# Side-chain substitutions in a minibinder against YfiB

The site on the outer-membrane lipoprotein YfiB posed a problem of mixed chemistry. Arginines and lysines lay near aspartates, tyrosines and exposed loop backbone, so a binder had to accommodate both signs of charge while covering aromatic surface. Binding effects here, like the structures behind them, came from computation and were not measured.

Target sequence: MLPQRLHPSRLLALALFSLVLGLAGCQTKPPQTGLSAEQIAVLQEQGFELRDEGWEFGMSSKVLFGNNLDRLNPDSRNTLTKIARALLAVDIDKVRLEGHTDNYGDEGYNQKLSERRAESVAAVFREAGMPAANIEVRGLGMSKPVADNKTRAGRSENRRVAIIVPAE

Starting binder, 83 residues: MLKLIKVEKDKKGKLLYIYIRTEDGEEFAIAAKDLPPSPKGQQKYLLKIAEKLGIDYEQLEDIVVDVLEEHKKEQKELEEEEQ

Predicted structure:
Amino acid sequence: MLPQRLHPSRLLALALFSLVLGLAGCQTKPPQTGLSAEQIAVLQEQGFELRDEGWEFGMSSKVLFGNNLDRLNPDSRNTLTKIARALLAVDIDKVRLEGHTDNYGDEGYNQKLSERRAESVAAVFREAGMPAANIEVRGLGMSKPVADNKTRAGRSENRRVAIIVPAE
Amino acid sequence: MLKLIKVEKDKKGKLLYIYIRTEDGEEFAIAAKDLPPSPKGQQKYLLKIAEKLGIDYEQLEDIVVDVLEEHKKEQKELEEEEQ
Repeated sequence: MLPQRLHPSRLLALALFSLVLGLAGCQTKPPQTGLSAEQIAVLQEQGFELRDEGWEFGMSSKVLFGNNLDRLNPDSRNTLTKIARALLAVDIDKVRLEGHTDNYGDEGYNQKLSERRAESVAAVFREAGMPAANIEVRGLGMSKPVADNKTRAGRSENRRVAIIVPAE
Repeated sequence: MLKLIKVEKDKKGKLLYIYIRTEDGEEFAIAAKDLPPSPKGQQKYLLKIAEKLGIDYEQLEDIVVDVLEEHKKEQKELEEEEQ
């Protein structure tokens, strides 16, 4: 009994096209569960770098606050507004803001200061239109240094607010 | 920018005063005897000085920390030479 199959030339053609399409299909996009290529391009343009917890951009406390403890200077408010608007323009509406200090002084005071500093940045993001529920604020104080606290340059690097966009 | 002018020590090398110049050219001193012994106390003290004089706390912190770290190194060297 002959199988109810296509003639051999059609089966060979289908198999060949399937193989070619399979190779081309390996070059097509898989389902995306994270940030789009457009979103990543904007993050990179804004100076974000990919780290363990997502796309991160750090700003020194001196640049943000000048001689104030937790009140942003006008230039820093403008810069932060531009960053927030650039993110929102590509549908990035979720961030985590982490405040950090050097290791000098009281751990409890530094934790609270770093939280207030991150909250000052969060206020600008809210004013720019980012939903408040999507902004996470953490004051990490001295717990996560990125440079050597024994040097002035290292302490300056540790005194910062980080803007983190989750990669997922 | 705040600038360290001079560190004054006694004959045994004990820290006495830290002399600092403000951006306005004014000069002031921090007496070592007035620095509280704990990191918490020192921070609170320097914050108060910065507020009172209208100067940048982080610049003041950095000057004082640098002086104290250098002094600590010098005291270690003296102790090693005495052994």

In the starting model, the binder's first helix lay against target Y104, G105, D106, Y109 and N110. Its second helix presented acidic side chains to target R117, R152, R155 and R159, and binder D56, in the connecting loop, paired with target K62. Each variant was made from, and compared with, the best design so far, called the reference.

## L47F

L47F was predicted to be strongly destabilizing for binding. Binder L47, in the first helix, had rested against target Y109, whereas the phenylalanine variant could not be placed reliably on the target. The larger, rigid ring may not have fitted the space available to leucine.

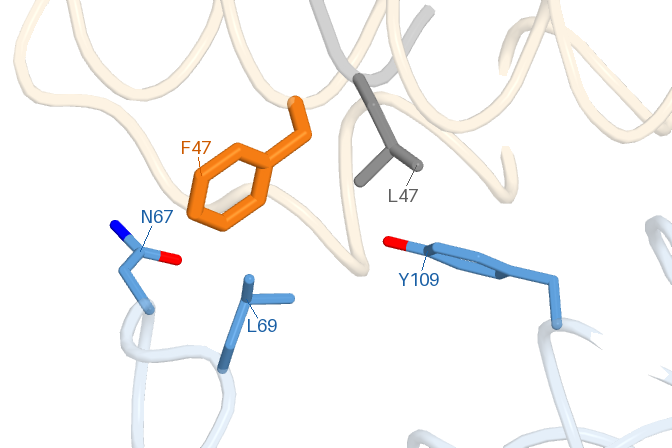
L47F near target N67, L69 and Y109, with the old side chain gray, the new one orange and target residues blue. Here and below, any dashes link polar atoms that lie close in one sampled model; some don't hold up in repeat predictions, and the text doesn't count them.

## E58T

E58T yielded a binder predicted to grip the target far less firmly than the reference. Binder E58, in the second helix, had formed salt bridges with target R117 and R159. Threonine lacks both the charge and the reach for these, which probably explains why no dependable binding mode emerged.

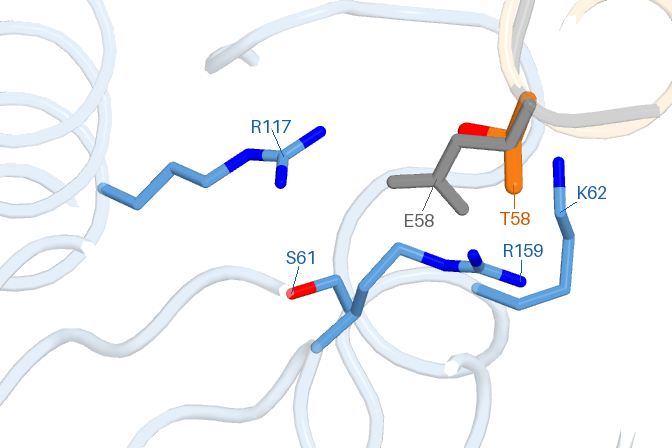
E58T laid onto the earlier design's pose, beside target S61, K62, R117 and R159.

## D62E

Predicted binding after D62E was much weaker. Binder D62, in the second helix, had lain against target R152 and formed salt bridges with R155 and R159; with glutamate, the binder's placement became uncertain. Because the charge was unchanged, the extra methylene presumably put the carboxylate out of register with the arginines.

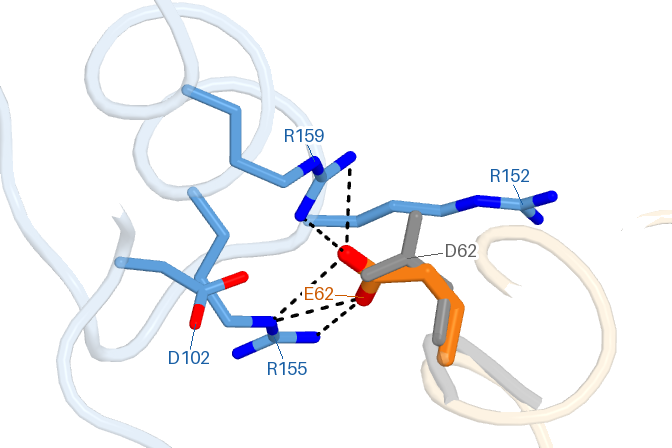
D62E among target D102, R152, R155 and R159.

## E61Q

E61Q was computed to stabilize binding and became the reference. Binder E61, in the second helix, had made a salt bridge with target R159 but also sat close to the negatively charged target D102. Glutamine gave up that bridge, donated a hydrogen bond to D102 and stayed against target Y104. Binder Y57 also gained contact with target L69. Turning a repulsion into a hydrogen bond apparently outweighed the lost ion pair.

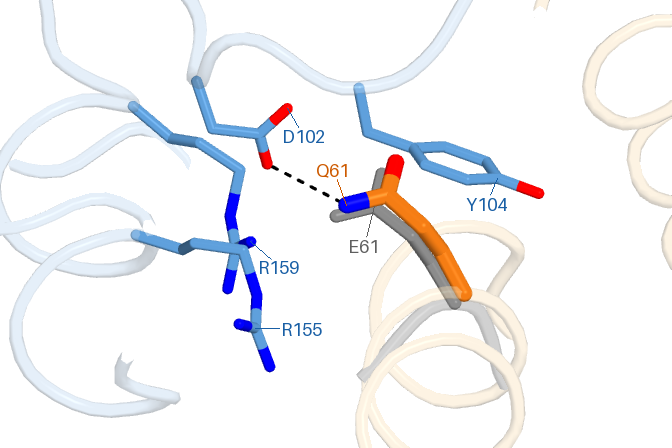
E61Q beside target D102, Y104, R155 and R159.

## E69L/H71D

E69L/H71D gave a firmer predicted grip, and both substitutions were carried forward. Neither second-helix position had made lasting contact with the target. The new binder L69 leaned on target K150, whose methylene chain offers nonpolar surface, while D71 remained out of contact. The leucine was the more visible explanation, but neither change was tested alone.

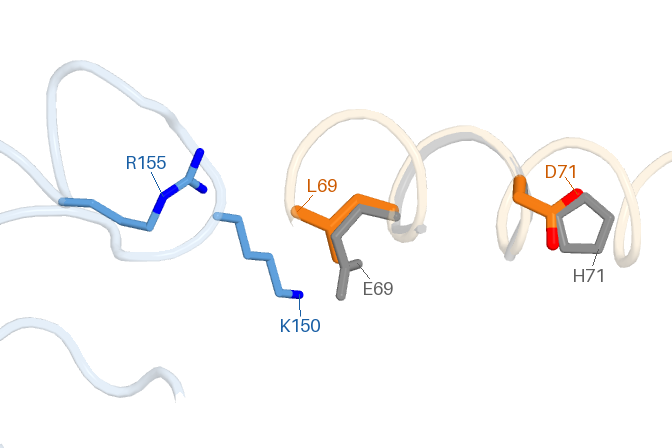
E69L/H71D, shown with target K150 and R155.

## K52E

Modelled binding after K52E was weaker. Binder position 52, in the first helix, had no persistent target contact as either lysine or glutamate, so the contacts did not explain the loss. K52 was retained.

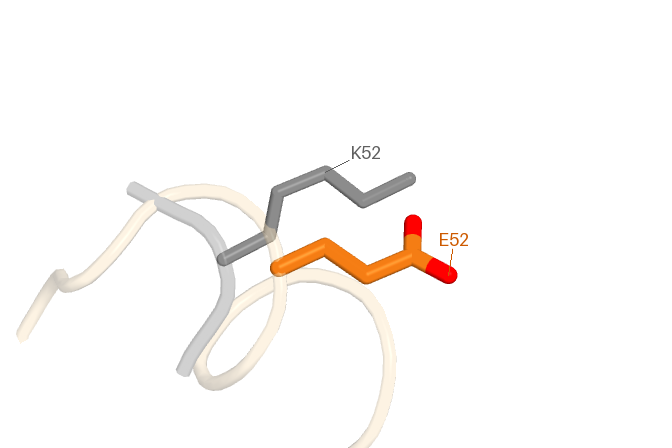
K52E, with no target residue close enough to be drawn.

## Q59D

Q59D was stabilizing in the prediction and joined E61Q/E69L/H71D in the reference. Binder Q59, in the second helix, had only grazed target K62 and N67. Aspartate formed a salt bridge with that lysine, and replacing a marginal neutral contact with a complementary charge was the likely source of the gain.

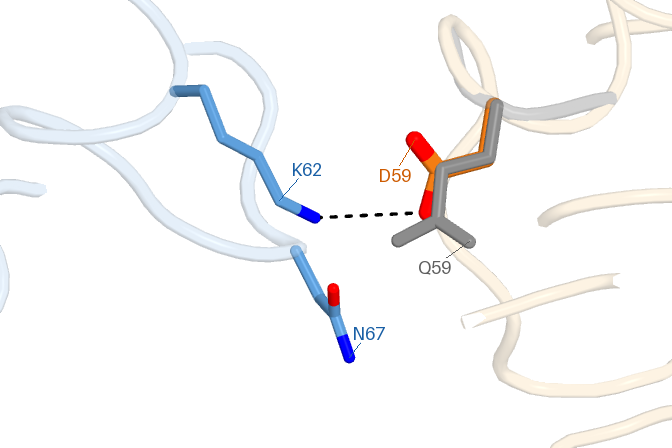
Q59D next to target K62 and N67.

## I5V/K14R

I5V/K14R produced a binder expected to hold the target about as firmly as the reference. Binder position 5 lay in the first strand and position 14 in a loop, and neither engaged the target before or after these conservative changes. The pair was not kept.

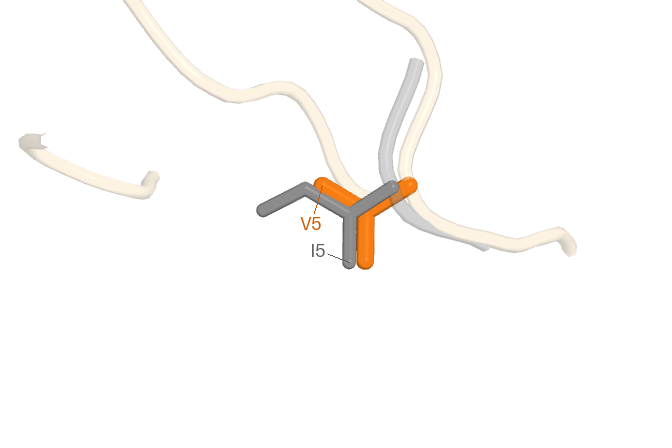
I5V, with no target residue near enough to appear.

## L47M/Q61N

Computed binding after L47M/Q61N was much weaker. In the reference, binder L47 touched target L69 and Y109; methionine kept only Y109. Asparagine, a methylene shorter than binder Q61, lost the hydrogen bond to target D102 and scarcely reached Y104. Binder L46 also lost contact with target Y104, and binder Y57 with target L69. Packing thus loosened along both helices, though the damage could not be apportioned between the substitutions.

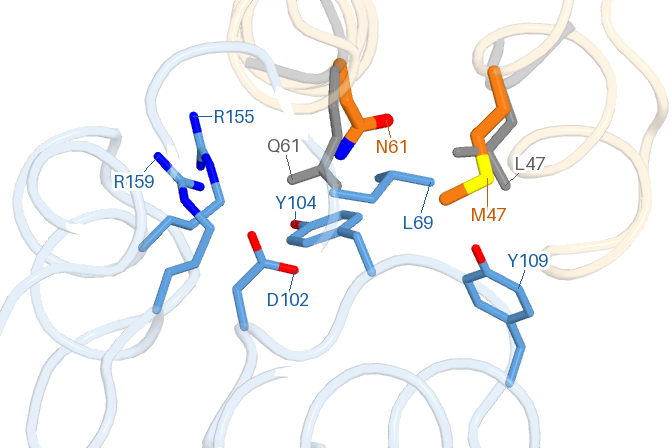
L47M/Q61N with target L69, D102, Y104, Y109, R155 and R159.

## L16K

L16K was predicted to be roughly neutral for binding and was not adopted. Binder position 16, in the second strand, made no sustained target contact with either side chain, which probably explains why the added charge mattered little.

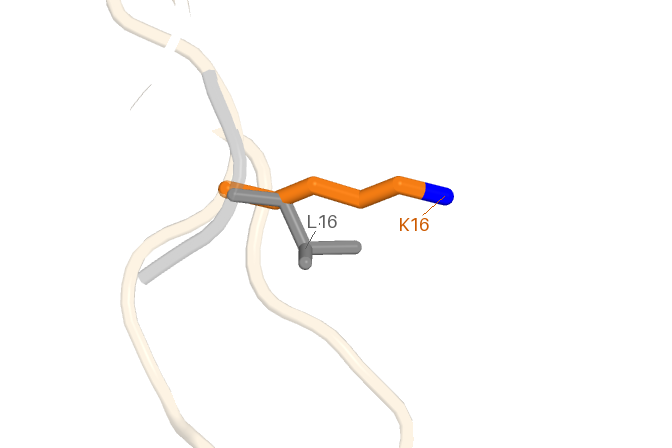
L16K, with no target residue within drawing range.

## K14R

K14R alone left the modelled grip about as firm as before. This binder loop position kept its positive charge and again stayed clear of the target, consistent with the earlier paired variant. The reference was unchanged.

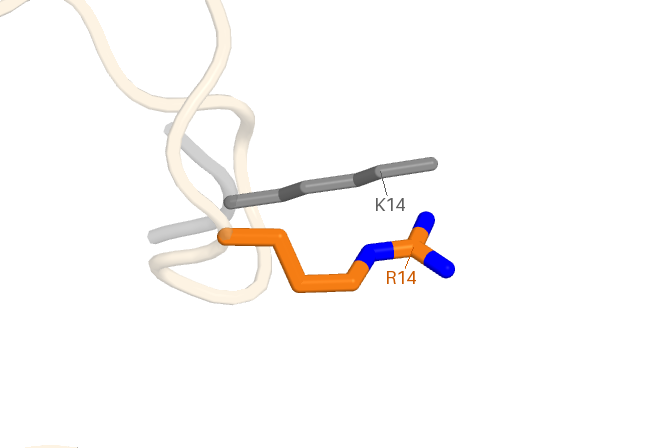
K14R, too far from any target residue for one to be drawn.

## Q42E/V65I

Predicted binding after Q42E/V65I was about the same. In the binder's first helix, E42 preserved the hydrogen bond from Q42 to target Y104 and added close contact with that tyrosine. In the second, I65 covered target Y104 and R155 as valine had. Both replacements seemed to fill the existing roles, and neither was carried forward.

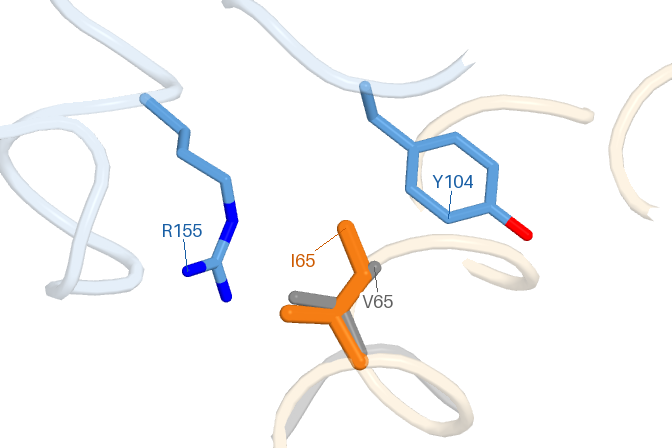
V65I against target Y104 and R155.

## D62T

D62T was strongly destabilizing in the computation. The salt bridges from binder D62 to target R155 and R159 gave way to a complex that could not be modelled with confidence. Threonine is short, like aspartate, but branched and uncharged, suggesting that compactness alone did not satisfy the arginines.

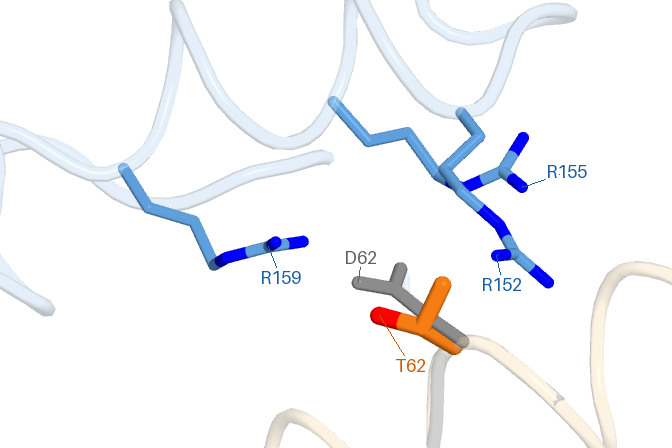
D62T facing target R152, R155 and R159.

## D62Q

D62Q yielded a far looser predicted grip, again without a trustworthy placement. Glutamine can form hydrogen bonds but offers no negative charge to target R155 and R159, and it is longer than aspartate. Taken with the glutamate and threonine variants, this implied that binder position 62 needed charge and short reach together.

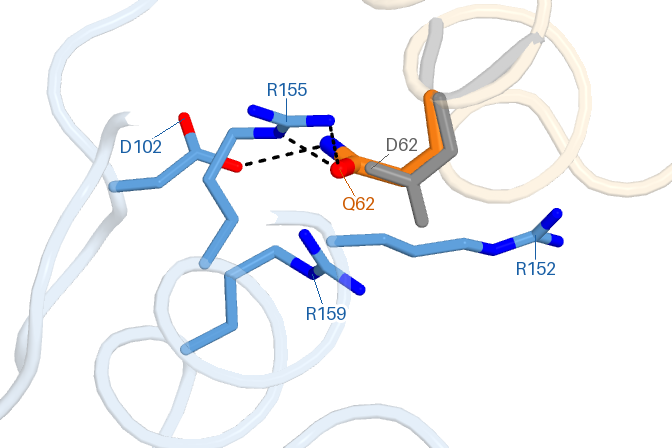
D62Q near target D102, R152, R155 and R159.

## Q43K/Q61M

Expected binding after Q43K/Q61M was much weaker, and the binder's position was left unresolved. Binder Q43, in the first helix, had nestled against target G105 and Y109 while hydrogen-bonding to N110 and the D106 backbone. Lysine cannot reproduce an amide's combination of donor and acceptor, and methionine cannot replace the hydrogen bond from binder Q61 to target D102. Either change, or both, could have been responsible.

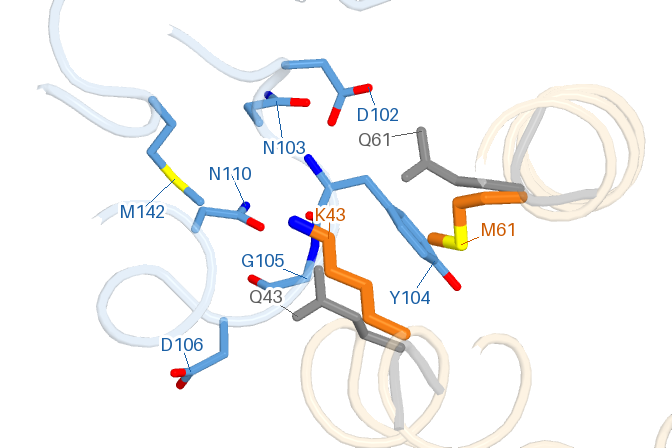
Q43K/Q61M laid onto the earlier design's pose, with target D102, Y104, G105, D106 and N110 among the residues drawn.

## L69I

L69I was close to neutral for predicted binding. Isoleucine at binder position 69 met target K150 as leucine had, so this nonpolar contact appeared tolerant of different branching. Leucine stayed in the reference.

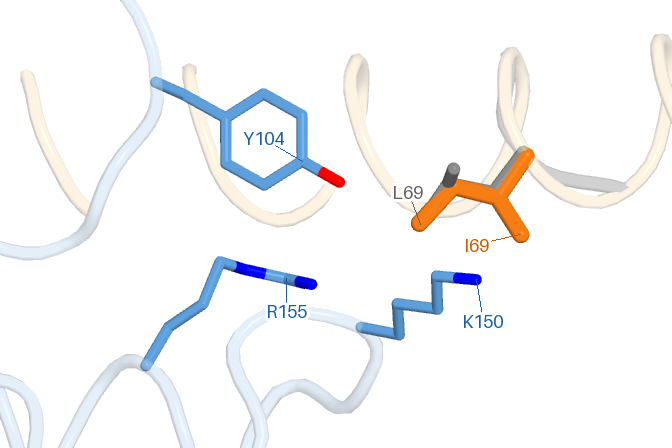
L69I alongside target Y104, K150 and R155.

## P39R/K40E

P39R/K40E gave a binder computed to grip less firmly, and it was set aside. In the first helix, binder P39 had sat against target G105; arginine instead contacted and hydrogen-bonded to target Y104, while binder L46 lost its contact with that tyrosine. Binder E40 touched target D106 as K40 had, but now brought like charges together. Repulsion or rearranged packing may have outweighed the new hydrogen bond, although the substitutions were not separated.

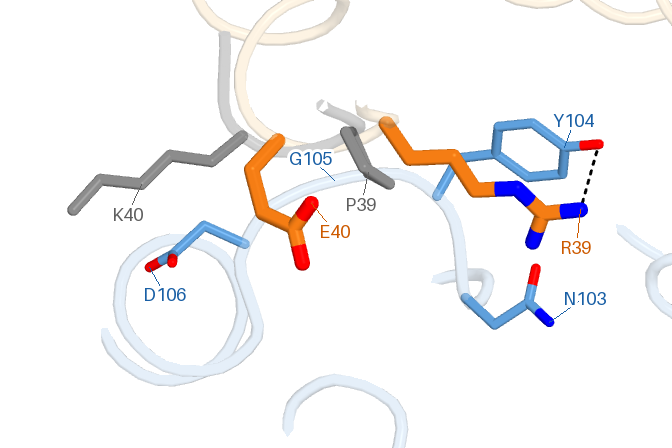
P39R/K40E beside target N103, Y104, G105 and D106.

## The resulting design

The best design carried Q59D/E61Q/E69L/H71D. Its predicted binding was far better than that of the starting design, and its interface was modelled with confidence.

Final binder: MLKLIKVEKDKKGKLLYIYIRTEDGEEFAIAAKDLPPSPKGQQKYLLKIAEKLGIDYEDLQDIVVDVLLEDKKEQKELEEEEQ

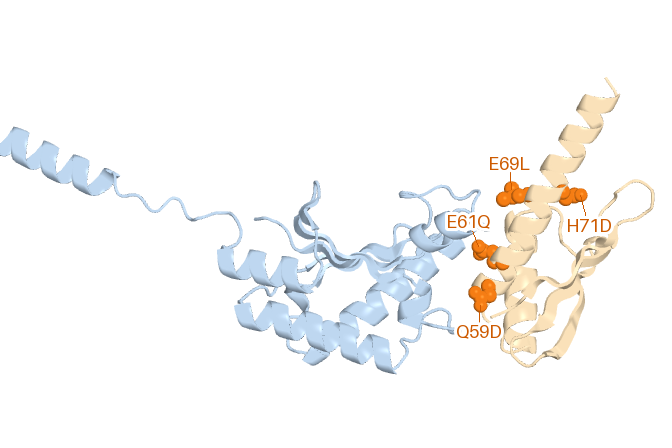
The whole final complex, with the target pale blue, the binder pale orange and side chains that differ from the start as orange spheres.

## What the predictions favored

The predictions favored precisely placed carboxylates opposite the target's basic residues: binder E58 for R117 and R159, binder D62 for R155 and R159, and binder D59 for K62. Binder D56 and D66 added salt bridges but were never varied. Opposite target D102, the preferred residue was glutamine at binder position 61, neutral and long enough to donate a hydrogen bond.

The rest of the modelled interface relied on close fit. Binder Q43 supplied an amide to target N110 and the D106 backbone, binder L47 covered target L69 and Y109, and binder Q42, L46 and V65 surrounded target Y104. Either leucine or isoleucine at binder position 69 suited target K150.

In the binder, the predictions argued against threonine at 58, any tested replacement of D62, phenylalanine at 47 and a carboxylate at 61. They also disfavored K52E, for no evident reason, and the pairs L47M/Q61N, Q43K/Q61M and P39R/K40E. Overall, they favored negative charge only where it met the target's arginines and lysines at the proper distance, with amides and well-fitted aliphatic side chains around its tyrosines.